# Mutating a minibinder against cytokine receptor-like factor 2

A loop phenylalanine, right beside a proline, is the landmark of this site on the fibronectin type-III domain of human cytokine receptor-like factor 2. A 65-residue minibinder started with its second and third helices against that loop. All structures and binding outcomes here were computed, not measured.

Target: KPSSPKHVRFSWHQDAVTVTCSDLSYGDLLYEVQYRSPFDTEWQSKQENTCNVTIEGLDAEKCYSFWVRVKAMEDVYGPDTYPSDWSEVTCWQR

Starting binder: SSEELEKKIKQAAQEVIKQIEKLPAGTKRRAEFEEAYKRIMAEDNPQPKYALLQDLLMYAKKANQ

Here is the predicted structure of the unmutated complex.
């Protein structure tokens, strides 16, 4: 079970946000960001193999809640691996 | 603490309801806020529930300006 993401940061440009955090010391991990505005029906998810995730096409008029977790790649670490706990939720509005 | 977070959720929910009730009954706009509130309150995890309630409250206050 990986550690929860540390030093989570957000950087906006136009209708996109880039989420970064401290990479863990071992590889073959996935960094998943979930985000949602209060009017959305479900959380949206995007993941990358480094803690540098850019989410595009956000509505500039909406406020979004974000949180991040780390997952071990199943094809490397096998099935039934457990993700980290989620980071703290961060709310963002332009 | 978990107990403190649940207290914050209850307080935020009361504030959201107060703001929604200021919107004209039977309008599409009020129905959208009511549906959003219902979906947020169905969230099992208190941390995102509280965050989404605060976001909805911000929108509801703006709608009543």
């Amino acid at each position: 079970k990986p550690s929860s993401p540390k030093h989570v940061r957000f950087s906006w440009h136009q209708d996109a946000v880039t989420v970064t955090c401290s990479d863990l010391s071992y590889g073959d991990l996935l960094y998943e960001v979930q985000y949602r505005s209060p009017f959305d029906t479900e959380w949206q998810s995007k993941q990358e193999n480094t803690c540098n995730v850019t989410i595009e096409g956000l509505d500039a008029e909406k406020c979004y809640s974000f949180w991040v977790r780390v997952k071990a790649m199943e094809d490397v670490y096998g099935p039934d691996t457990y993700p980290s706990d989620w980071s703290e939720v961060t709310c963002w509005q332009r | 603490s978990s107990e403190e977070l649940e207290k914050k959720i209850k307080q935020a929910a009361q504030e959201v309801i107060k703001q929604i009730e200021k919107l004209p009954a039977g309008t599409k706009r009020r129905a959208e806020f009511e549906e959003a509130y219902k979906r947020i309150m169905a969230e099992d995890n208190p941390q995102p529930k509280y965050a989404l309630l605060q976001d909805l409250l911000m929108y509801a206050k703006k709608a009543n300006q």

Each step mutated the parent, meaning the best binder design up to that point.

## Step 1: T27->S + F33->H + Q47->K

Binder loop residue T27 had no consistent partner, F33 in helix 2 lay against target F39, and Q47 in helix 3 grazed target W67 and V89. Predicted binding was essentially unchanged, so the parent stayed. H33 still met target F39, suggesting that a more polar ring could serve there. K47 formed a salt bridge with target E88, without a net gain for this combination.

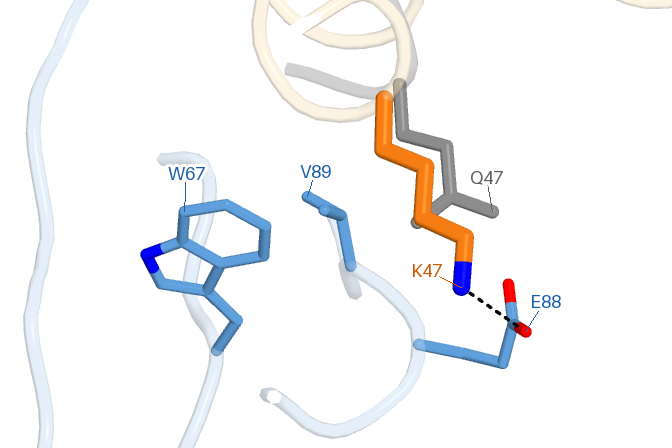
Q47->K, with the old side chain in gray, the new one in orange, and target W67, E88 and V89 in blue. Each close-up shows one of several predicted models, with close polar atoms joined by dashes; the text counts only contacts that most of the models share.

## Step 2: R39->Q + D55->W + M58->S

Binder R39 in helix 2 rested on target T41. In helix 3, D55 touched target P38, C63 and C91 and hydrogen-bonded to S65, while M58 met target C63 and Q93.

The mutant was a poorer predicted binder and was dropped. W55 reached target W92 and Q93 and traded the S65 hydrogen bond for one to the Y64 backbone. Q39 made only glancing contact and S58 had no steady partner, so the tryptophan's added surface probably could not cover the losses.

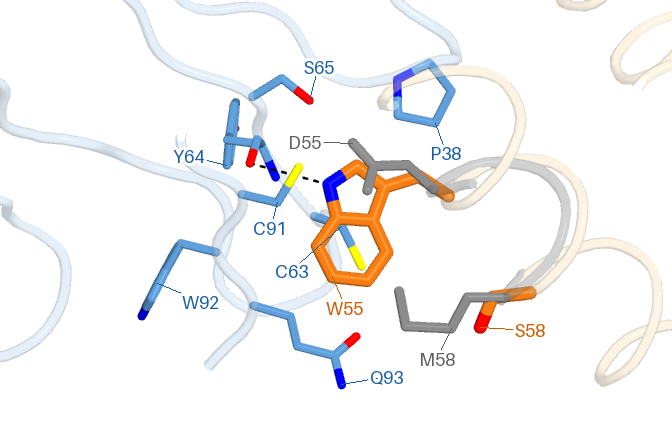
D55->W + M58->S beside target P38, C63, Y64, S65, W92 and Q93.

## Step 3: A36->M + L56->F

Binder A36 in helix 2 and L56 in helix 3 both touched target F39, with L56 also meeting P38. Enlarging them gave a far poorer predicted binder, which was discarded. It could not be placed reliably on the target, so its contacts were unknown. The two larger side chains may have crowded the space the target loop needed.

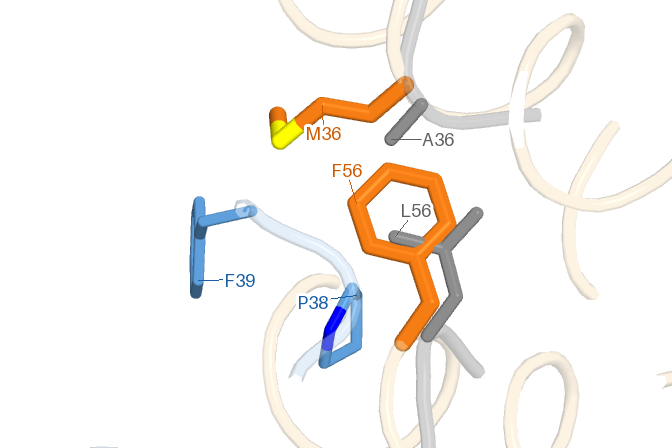
A36->M + L56->F with target P38 and F39.

## Step 4: L52->M + D55->N

Binder L52 in helix 3 sat against target R36 and P38, a turn from D55 and its hydrogen bond to target S65. The result was a poorer predicted binder with an uncertain binding mode, and the parent was kept. Methionine lacks leucine's branching and asparagine lacks aspartate's charge, and either difference could have mattered.

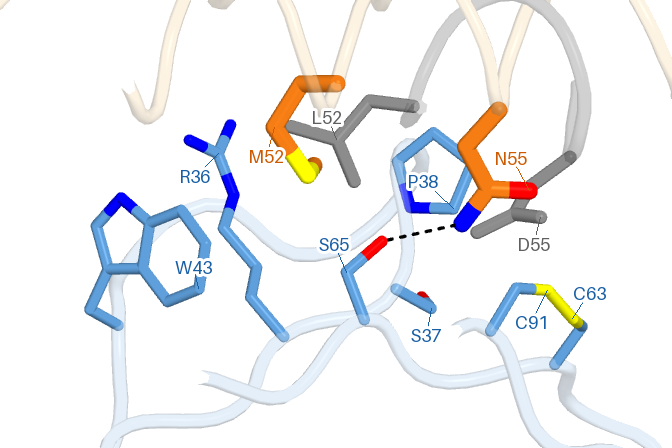
L52->M + D55->N near target R36, P38, C63 and S65.

## Step 5: A36->M + L52->K + D55->V

Binder A36 contacted target F39, while L52 and D55 flanked target P38. This variant was set aside as a far poorer predicted binder, with no dependable placement. Lysine may have brought charge into a nonpolar contact, and valine's side chain cannot hydrogen-bond to target S65, but neither effect could be separated from the added bulk at 36.

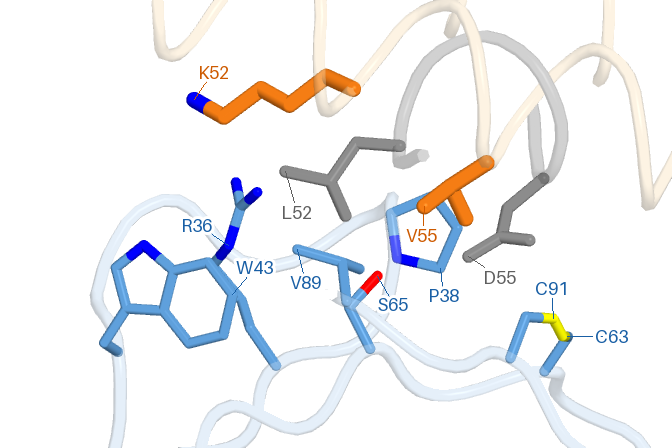
L52->K + D55->V among target R36, P38, W43 and S65.

## Step 6: N45->E + L52->F

Binder loop residue N45 leaned on target W67, and L52 on target R36 and P38. The pair produced a much poorer predicted binder and was not kept. No trustworthy complex emerged. A rigid ring may have fitted badly at 52, although the new charge at 45 could also have contributed.

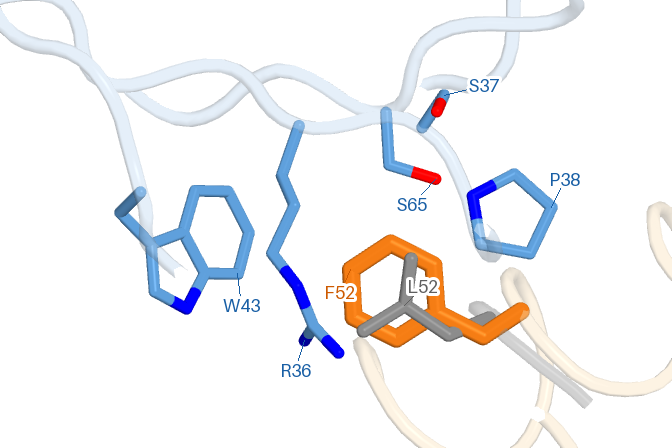
L52->F with target R36, S37, P38, W43 and S65.

## Step 7: I40->E + L56->F + Y59->I

Binder I40 in helix 2 touched target P38, and L56 covered P38 and F39. In helix 3, Y59 met target P38, F39, K62 and C63, hydrogen-bonding to the C63 backbone. A far poorer predicted binder resulted, and the parent stood. The pose was unresolved, plausibly because charge and altered shapes together disturbed the packing around the target proline.

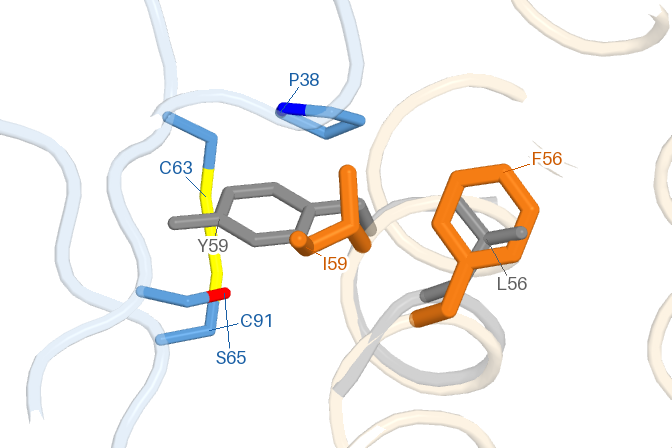
L56->F + Y59->I near target P38, C63, S65 and C91, with the old binder overlaid on the new pose.

## Step 8: L52->F + M58->E

Binder L52 contacted target R36 and P38, and M58 lay along target C63 and Q93. This too was a far poorer predicted binder, lacking a reliable pose, and it was dropped. Sharing L52->F with step 6 made the ring the main suspect, though it was never tested alone.

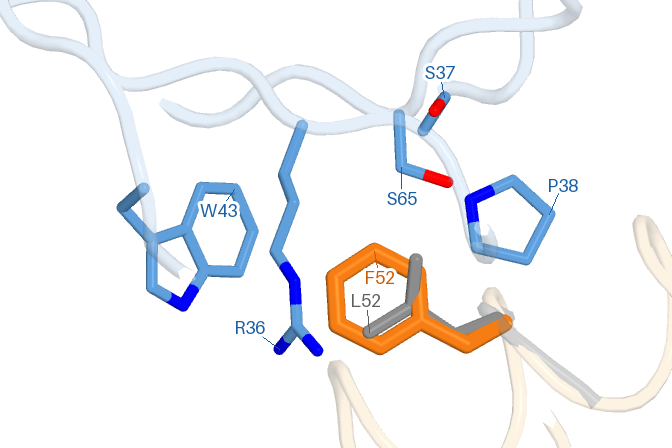
L52->F beside target R36, P38, W43 and S65.

## Step 9: F33->Q + I40->L + L56->M

Binder F33, I40 and L56 together cupped target P38 and F39. The mutant was a comparable predicted binder and did not replace the parent. Q33 retained target F39, M56 retained only P38, and L40 lost steady contact. Elsewhere, binder E43 gained a salt bridge to target R36, while binder Y59 lost its hydrogen bond to target C63. Such gains and losses may have cancelled out.

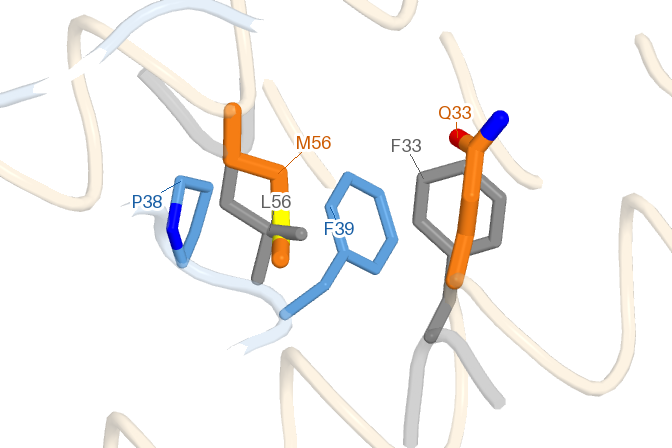
F33->Q + L56->M with target P38 and F39.

## Step 10: P48->F + Y59->V

Binder P48, early in helix 3, rested on target W43 and W67, while Y59 spanned target P38, F39, K62 and C63. This was a slightly better predicted binder and became the parent. F48 kept both target tryptophans and added W86, whereas V59 touched only target F39. Extra aromatic packing may have narrowly outweighed the lost tyrosine contacts.

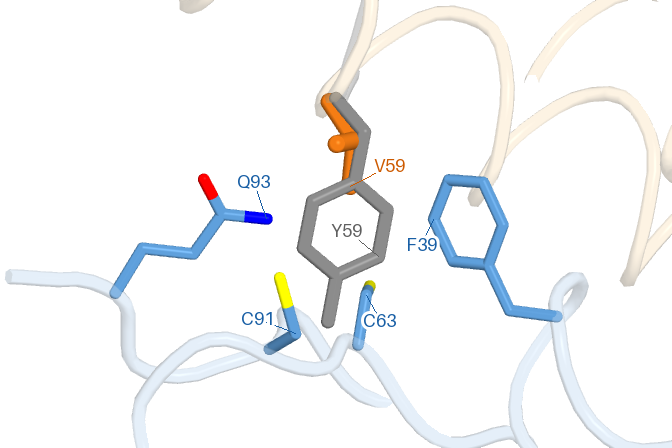
Y59->V near target F39, C63, C91 and Q93, with the old binder superimposed on the new pose.

## Step 11: R39->W + F48->V + A51->H

Binder R39 touched target T41, F48 met target W43, W67 and W86, and A51 in helix 3 brushed target S65. Predicted binding held level, leaving the parent in place. W39 stayed on target T41, V48 lost W86, and H51 reached target V89. New packing may have compensated, or the W86 contact may have mattered little.

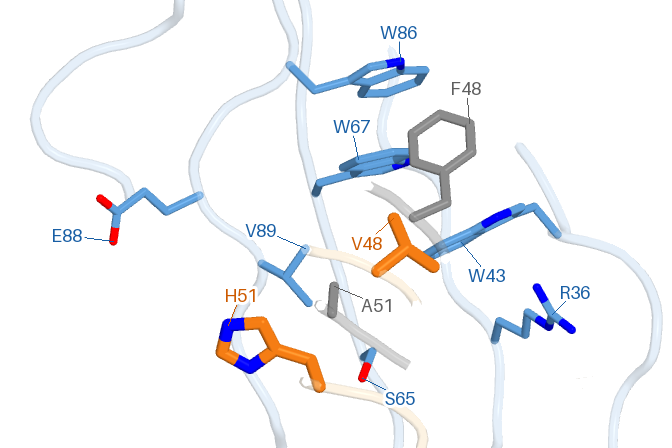
F48->V + A51->H among target W43, S65, W67, W86 and V89.

## Step 12: F48->M + M58->E

Binder F48 lay on the target tryptophans, and M58 now contacted target C63 and C91. The variant was neither a better nor a poorer predicted binder and was not adopted. M48 spread across target W43, S65, W67 and V89, while E58 hydrogen-bonded to target Q93. Position 48 apparently accepted varied nonpolar shapes.

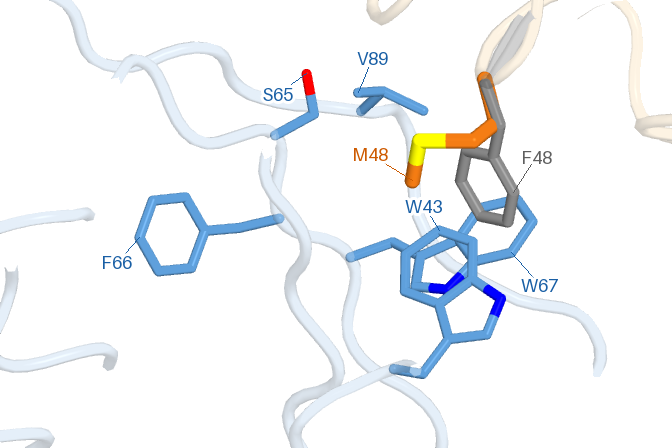
F48->M with target W43, S65, W67 and V89, the old binder overlaid on the new pose.

## Step 13: F33->H + M58->F + V59->E

Binder F33 and V59 both touched target F39, and M58 met target C63 and C91. The combination was a better predicted binder and was carried forward.

H33 kept target F39, and F58 lay against target Q93. E59 contacted target F39 and C63 and restored the backbone hydrogen bond that tyrosine had made. A carboxylate suits a backbone NH, making that bond a plausible contributor, but no mutation was isolated.

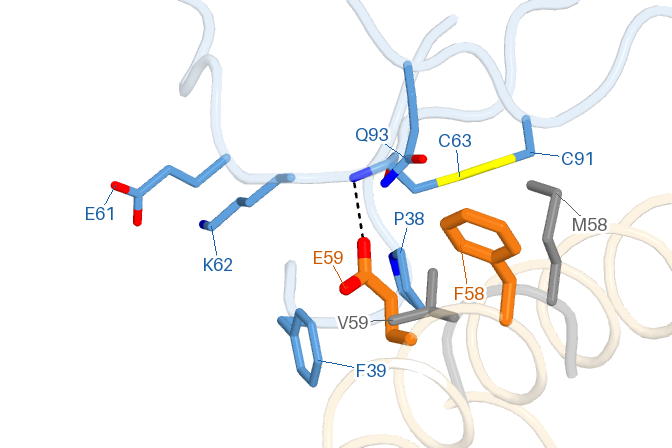
M58->F + V59->E beside target F39, C63, C91 and Q93.

## Step 14: Q47->K + F48->P

Binder Q47 only skimmed target W67, while F48 contacted target W43, W67 and W86. These mutations yielded a better predicted binder, the new parent. K47 paired with target E88, and the restored P48 sat on W43 and W67. Binder A51 regained target V89, F58 added target C63, and D55 hydrogen-bonded to target Q93.

Proline is often comfortable near a helix start and may have helped seat helix 3. The same salt bridge had brought no net gain in step 1, so any benefit probably depended on context.

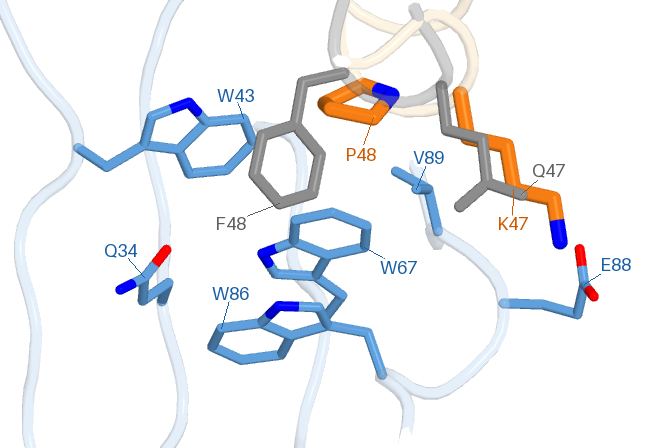
Q47->K + F48->P near target W43, W67, W86, E88 and V89.

## Step 15: I40->Y + A51->H

Binder I40 sat by target P38, and A51 against target V89. The mutant was a far poorer predicted binder with no credible pose, so the parent remained. Histidine at 51 had been tolerated in step 11, which pointed toward crowding by tyrosine at 40, although the background differed.

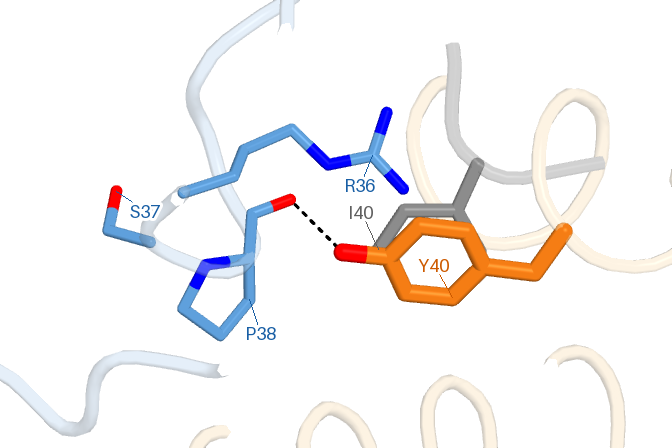
I40->Y with target R36, S37 and P38.

## The best design and what the predictions favored

Step 14 gave the best design, a far better predicted binder than the start. Its net changes were F33->H + Q47->K + M58->F + Y59->E.

Final binder: SSEELEKKIKQAAQEVIKQIEKLPAGTKRRAEHEEAYKRIMAEDNPKPKYALLQDLLFEAKKANQ

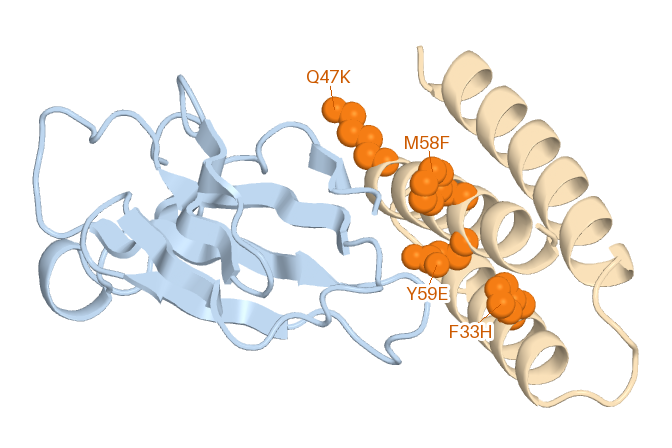
The final complex, with the target in pale blue, the binder in pale orange and side chains differing from the start as orange spheres.

The predictions favored compact aliphatic residues around target R36, P38 and F39, namely binder A36, I40, L52 and L56. Position 33 was looser, accepting phenylalanine, histidine or glutamine. Target W43 and W67 took several nonpolar partners at binder position 48, with proline in the best design and A51 nearby on target V89.

Around that packing, the favored binder had K47 opposite target E88, D55 hydrogen-bonding to target S65 and Q93, F58 covering target C63, Q93 and R94, and E59 reaching the target C63 backbone.

The predictions argued against extra bulk at binder position 36, aromatic rings at 40, 52 or 56, charge at 40 or 52, and replacing D55. Each of those cautions came from combined mutations, so the share of any single one remained an inference.